# Reading the interface between a minibinder and an MTTase N-terminal domain

The target is an MTTase N-terminal domain-containing protein from Bacillota, and the sequence used here may represent just one domain of it. The site lies toward its C-terminal end, where helices, a short strand and loops present a mixture of hydrophobic and charged side chains.

Target sequence: MNNGYKVGLYTLGCKVSLYETEAIAERFAEVGYTVVPFDTPADVYVINTCTVTAESDAKSRKYIRRAIRNNPNAVVIVIGCYSQRSPEEVALIKGVSAVLGTQDKLSSVEIATRLLETRAEDCLVSAPPLDGA

The starting design is a 64-residue minibinder that meets this site with two helices.

Starting design: NKTLRRIAMLSRKLSKNINALISIAKEMKKNGKPSKSQMAEFRLFQRLIIQTYRLIVKQIKKLQ

All structures and outcomes described here are computational predictions, not measurements. Each round makes one replacement in the parent, meaning the best design so far, and is judged against it.

## 1. Leucine 44 to tyrosine

According to the prediction, leucine 44 to tyrosine makes the binder far worse at holding the target. In the parent, Leu44 on the second helix packs against the target's Asp104, Ser107 and Ile111. The tyrosine variant cannot be placed reliably, perhaps because its ring and hydroxyl need more room than this spot offers. Leucine stays.

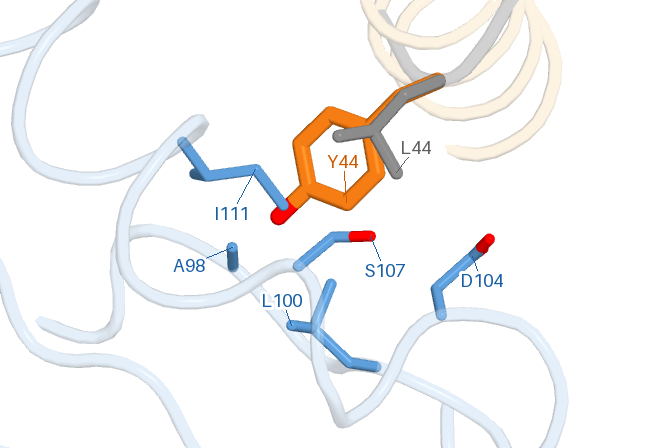
Leucine 44 to tyrosine, laid onto the parent's pose near target Asp104, Ser107 and Ile111, with the old side chain gray, the new one orange and target residues blue. Each close-up shows one of several predicted models, with close polar atoms joined by dashes; the text follows the consensus of the predictions, so the two can differ.

## 2. Asparagine 19 to threonine

If asparagine 19 is changed to threonine, predicted binding goes up. Asn19, on the first helix, hydrogen-bonds to the target's Asp122. Threonine instead packs against target Glu121, while the binder's Ser15 takes over the bond to Asp122. The benefit may come from adding some packing without leaving the aspartate unpartnered. This design becomes the parent.

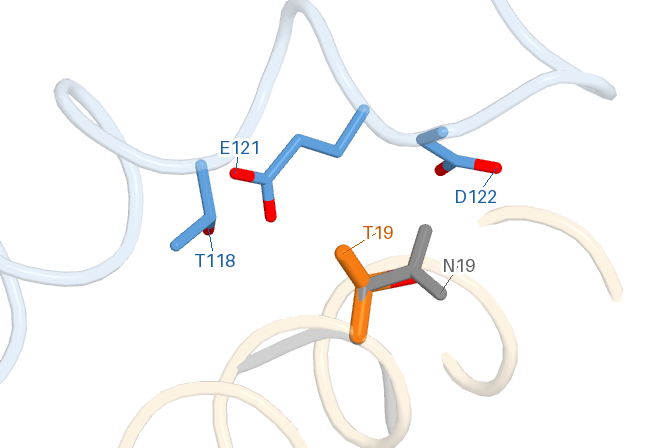
Asparagine 19 to threonine, with target Thr118, Glu121 and Asp122.

## 3. Asparagine 17 to lysine

With asparagine 17 replaced by lysine, the binder is expected to bind more readily. The first-helix asparagine only grazes target Leu115, whereas lysine reaches the backbone of target Ser97 and hydrogen-bonds to it. The binder's Lys13 also gains a bond to the backbone of target Ile93, and its Leu55 now packs on target Leu92. A longer side chain may help the binder settle, though no single contact can take the credit. Lys17 is carried forward.

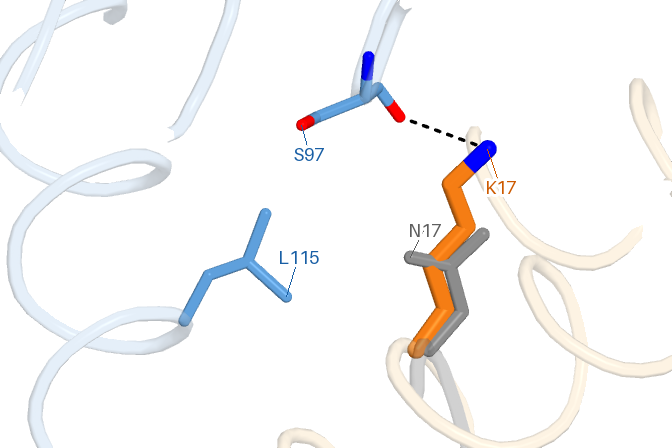
Asparagine 17 to lysine, with target Ser97 and Leu115.

## 4. Phenylalanine 45 to methionine

The predicted outcome of phenylalanine 45 to methionine is a large loss of binding. Phe45, on the second helix, lies against the target's Ile111, Arg114 and Leu115. With methionine, no trustworthy complex emerges. A flexible chain is probably a poor substitute for a broad, rigid ring spanning three residues, and the parent stands.

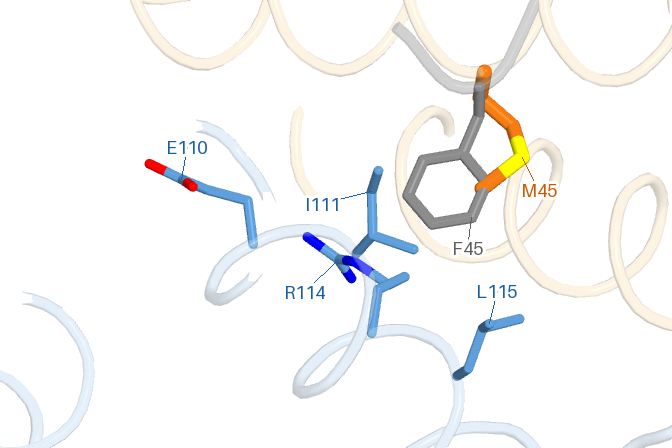
Phenylalanine 45 to methionine, laid onto the parent's pose beside target Ile111, Arg114 and Leu115.

## 5. Arginine 6 to glutamate

Under the replacement of arginine 6 by glutamate, computed affinity holds about steady. Both side chains pack on target Leu92 from the first helix. Since the charge can be reversed, the contact presumably depends on the aliphatic stem that the two share. The parent keeps Arg6.

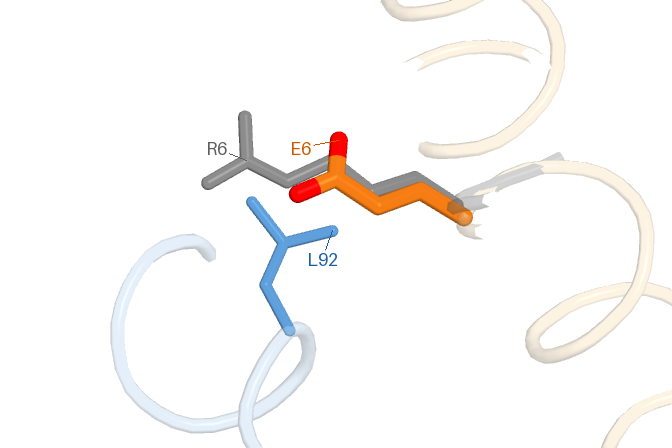
Arginine 6 to glutamate, with target Leu92.

## 6. Glutamine 59 to leucine

The next change is glutamine 59 to leucine, and modelled binding is essentially unchanged. From late in the second helix, either residue only brushes target Leu92. A more hydrophobic side chain seems to earn nothing with so little surface to bury, and it is not adopted.

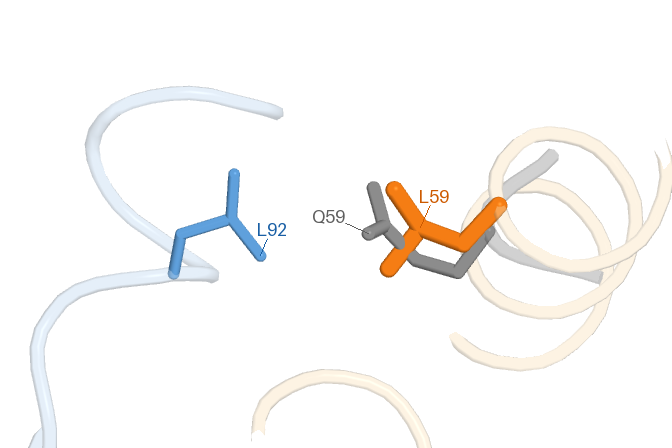
Glutamine 59 to leucine, with target Leu92.

## 7. Glutamate 41 to valine

The prediction has glutamate 41 to valine greatly weakening the binder's hold. Glu41, on the second helix, forms a salt bridge with target Arg114. Valine has neither the charge nor the reach to do this, which likely explains why the variant's placement becomes uncertain. Glutamate is retained.

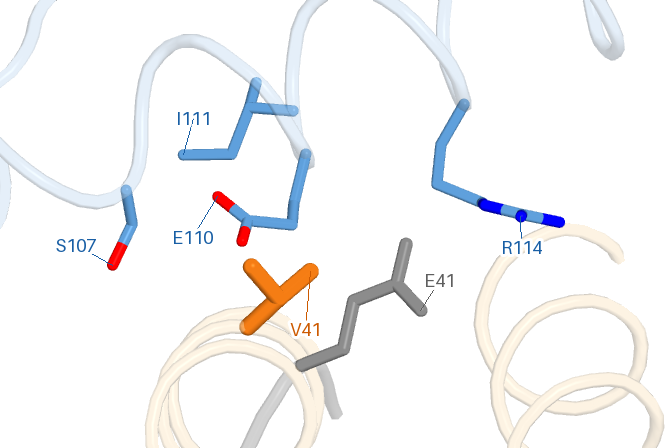
Glutamate 41 to valine, with target Ser107, Glu110, Ile111 and Arg114.

## 8. Leucine 55 to phenylalanine

If leucine 55 becomes phenylalanine, binding is predicted to rise. Leu55, on the second helix, packs against the target's Glu88 and Leu92. The ring trades Leu92 for Pro87 and Ala91 while keeping Glu88, and the binder's Leu10 picks up Ala91 too. Proline and alanine offer a low, nonpolar surface that plausibly suits a flat aromatic face. This variant is the new parent.

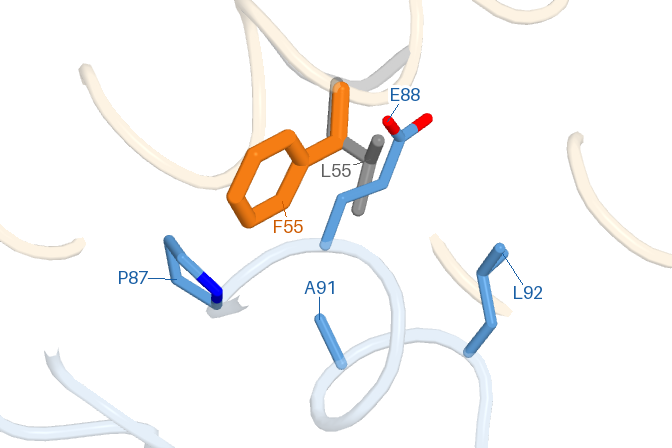
Leucine 55 to phenylalanine, with target Pro87, Glu88, Ala91 and Leu92.

## 9. Alanine 20 to glycine

With alanine 20 changed to glycine, the binder is expected to bind much as before. Ala20, on the first helix, makes glancing contact with target Arg114, Leu115 and Thr118, and glycine loses the Leu115 contact. The binder's Thr19 gains packing on Thr118, but its Ser15 lets go of Asp122 and its Phe45 of Leu115. These shifts may offset one another or simply matter little. Alanine remains.

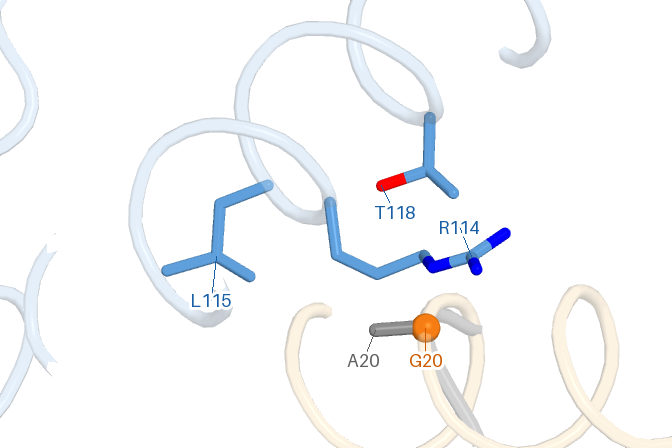
Alanine 20 to glycine, with target Arg114, Leu115 and Thr118.

## 10. Leucine 44 to phenylalanine

The computed result of leucine 44 to phenylalanine is a loss of binding. The ring still packs on target Ser107 and Ile111 but gives up leucine's contact with Asp104. The decline is milder than with tyrosine, suggesting that ring bulk is awkward here and a hydroxyl compounds the problem. The parent is unchanged.

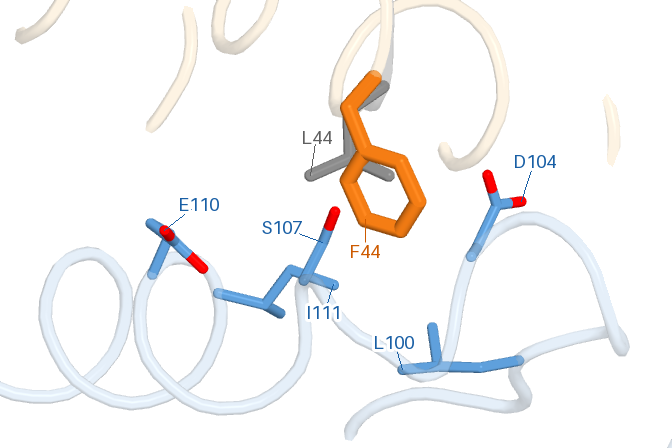
Leucine 44 to phenylalanine, with target Asp104, Ser107 and Ile111.

## 11. Phenylalanine 45 to isoleucine

When phenylalanine 45 gives way to isoleucine, predicted affinity drops sharply. No dependable arrangement replaces the ring's packing on target Ile111, Arg114 and Leu115. Isoleucine, like methionine, is hydrophobic, so the size and flatness of the ring appear to be what count. Phe45 stays.

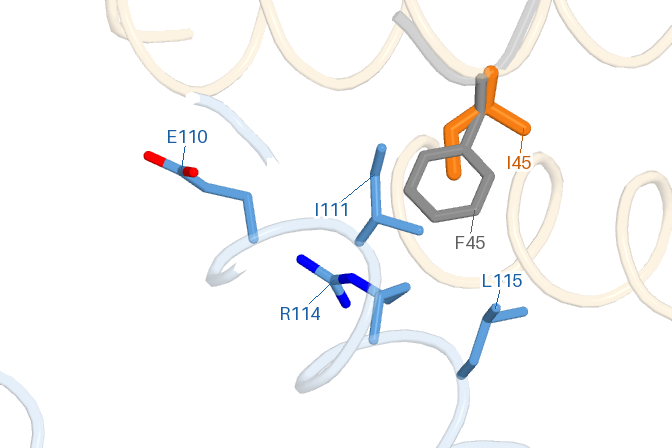
Phenylalanine 45 to isoleucine, laid onto the parent's pose beside target Ile111, Arg114 and Leu115.

## 12. Glutamate 27 to phenylalanine

Here the change is glutamate 27 to phenylalanine, and modelled binding declines steeply. Glu27 supplies the first helix's salt bridge to target Arg114, and the variant has no well-defined docking position. Aromatic rings can stack on arginine, but this position apparently needs the carboxylate, even with the binder's Glu41 still present. The replacement is dropped.

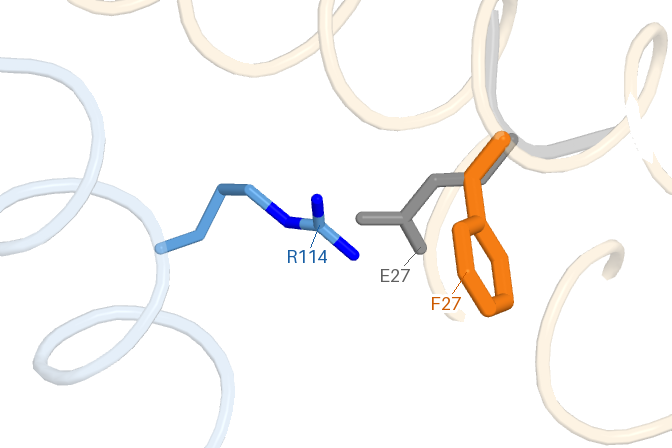
Glutamate 27 to phenylalanine, laid onto the parent's pose beside target Arg114.

## 13. Isoleucine 24 to glutamate

By the prediction, isoleucine 24 to glutamate leaves the binder much less able to hold the target. Ile24 packs against target Arg114 from the first helix. Another acid might seem a natural partner, yet the modelled complex becomes unreliable. The arginine already has two glutamates, and a third probably crowds like charges together while removing nonpolar support. Isoleucine is kept.

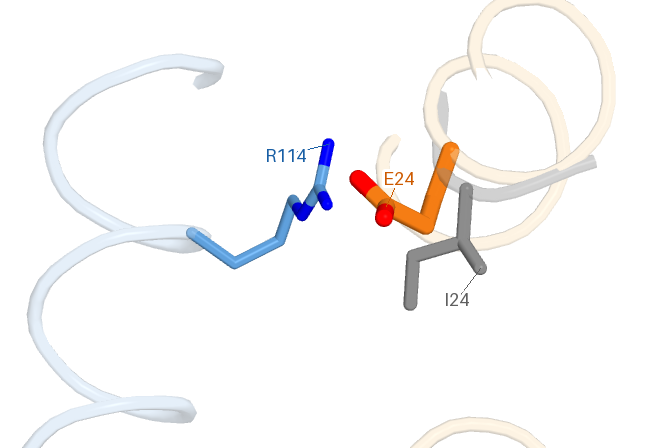
Isoleucine 24 to glutamate, laid onto the parent's pose beside target Arg114.

## 14. Leucine 48 to arginine

If leucine 48 is replaced by arginine, expected binding falls a long way. Leu48, one helical turn beyond the binder's Leu44 and Phe45, joins them in packing on target Ile111. The arginine variant finds no convincing fit, probably because it puts a polar group into a hydrophobic cluster. The parent stands.

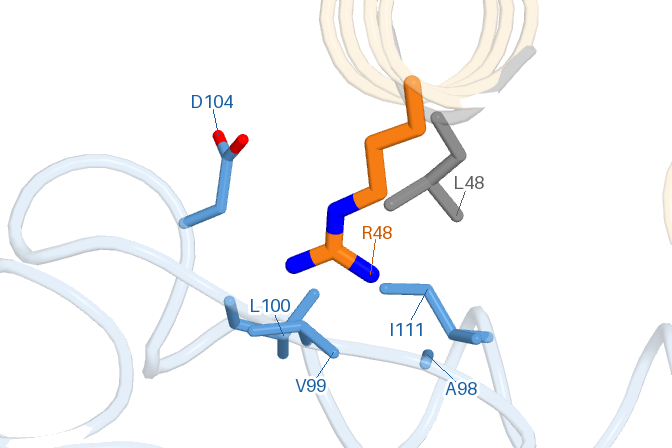
Leucine 48 to arginine, laid onto the parent's pose near target Ala98, Val99, Leu100, Asp104 and Ile111.

## 15. Methionine 9 to leucine

With methionine 9 changed to leucine, the binder is predicted to bind about as readily as before. Both residues pack on the target's Leu92 and Lys94 from the first helix. Either medium-sized hydrophobic side chain seems adequate, and Met9 remains.

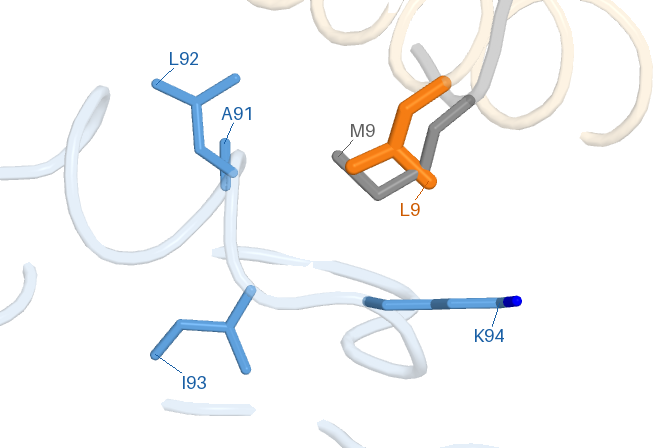
Methionine 9 to leucine, with target Ala91, Leu92, Ile93 and Lys94.

## 16. Leucine 48 to asparagine

The modelled outcome of leucine 48 to asparagine is a severe loss of binding. Where leucine rests on target Ile111, the variant gives no credible placement. Asparagine is close to leucine in size, so this result and the arginine one together point to polarity as the likely problem. Leu48 is retained.

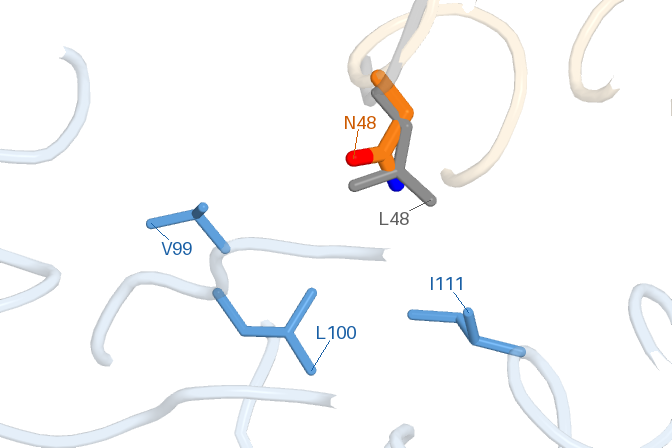
Leucine 48 to asparagine, laid onto the parent's pose near target Val99, Leu100 and Ile111.

## 17. Lysine 17 to methionine

On replacing lysine 17 with methionine, computed affinity stays roughly level. The hydrogen bond to the backbone of target Ser97 fades to a light touch, and the binder's Gln51 loses its bond to the backbone of target Val99. The contacts do not explain why this costs so little. Lysine's earlier advantage over asparagine may owe more to length, which methionine shares, than to hydrogen bonding. The parent keeps lysine.

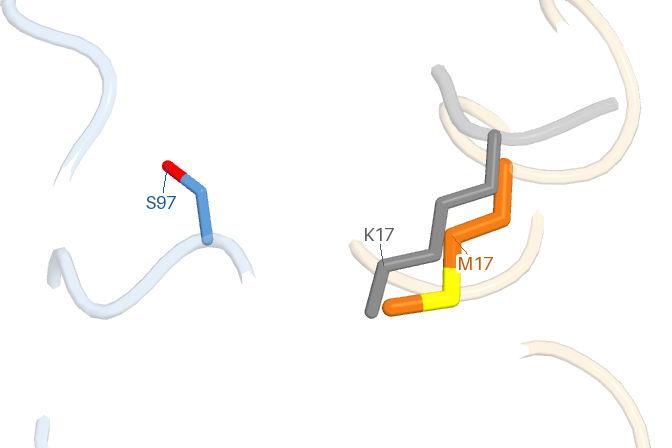
Lysine 17 to methionine, with target Ser97.

## 18. Phenylalanine 45 to methionine

Phenylalanine 45 to methionine is tried again, now in the parent carrying Phe55, and predicted binding deteriorates badly. Without the ring against target Ile111, Arg114 and Leu115, the complex is once more poorly defined. The improvement at position 55 does not appear to compensate, so Phe45 stays.

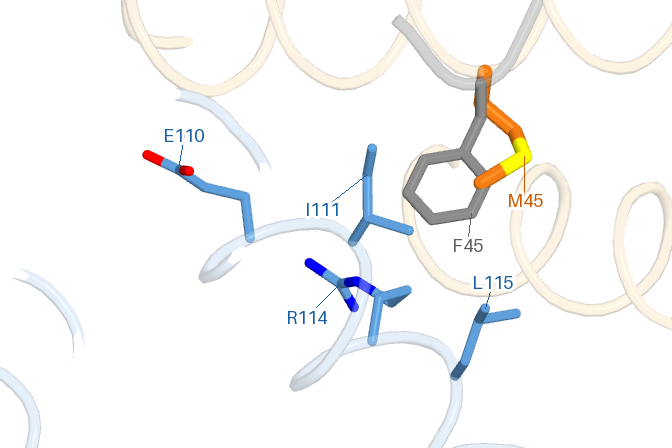
Phenylalanine 45 to methionine, laid onto the parent's pose near target Glu110, Ile111, Arg114 and Leu115.

## 19. Leucine 44 to arginine

According to the prediction, leucine 44 to arginine makes the binder's hold far weaker. Leucine's partners on the target are Asp104, Ser107 and Ile111, and although the aspartate could in principle pair with arginine, no reliable binding mode results. All three substitutes here are larger than leucine and the two polar ones fare worst, suggesting a snug, nonpolar fit. Leucine is kept.

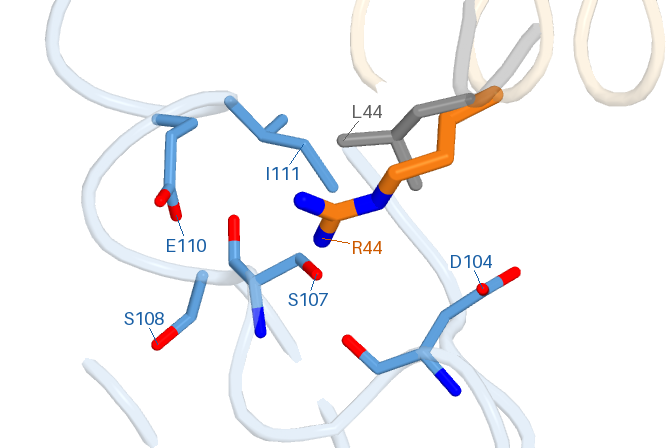
Leucine 44 to arginine, laid onto the parent's pose near target Asp104, Ser107 and Ile111.

## The final design

The best design is the one from round 8, combining asparagine 19 to threonine, asparagine 17 to lysine and leucine 55 to phenylalanine. It is predicted to bind far better than the starting design, with a confidently modelled interface.

Final design: NKTLRRIAMLSRKLSKKITALISIAKEMKKNGKPSKSQMAEFRLFQRLIIQTYRFIVKQIKKLQ

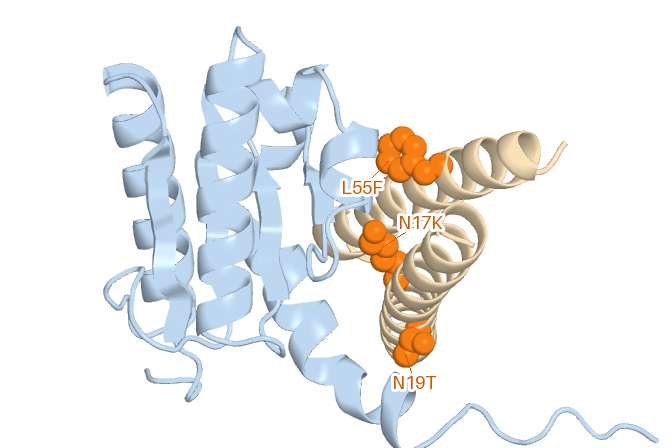
The whole final complex, with the target pale blue, the binder pale orange and the side chains that differ from the start as orange spheres.

## What this target wants from a binder

The predictions favor a binder built around two target residues, Ile111 and Arg114. Against Ile111 they favor compact leucines at binder positions 44 and 48 and an aromatic ring at 45. Around Arg114 they favor glutamates at 27 and 41, with nonpolar Ile24 packing alongside. The binder's Ser23 also hydrogen-bonds to Arg114, and its Arg47 and Lys58 form salt bridges with target Asp104 and Glu88, though these were never varied.

The predicted gains lie outside this core: phenylalanine at binder position 55 over target Pro87, Glu88 and Ala91, threonine at 19 against target Glu121, and a long side chain at 17 near target Ser97. Binder positions 6, 9, 20 and 59 each tolerate the one replacement tried.

What the predictions disfavor is extra bulk at 44, a smaller aliphatic residue at 45, polar or charged groups at 24, 44 or 48, and the loss of either glutamate that holds Arg114.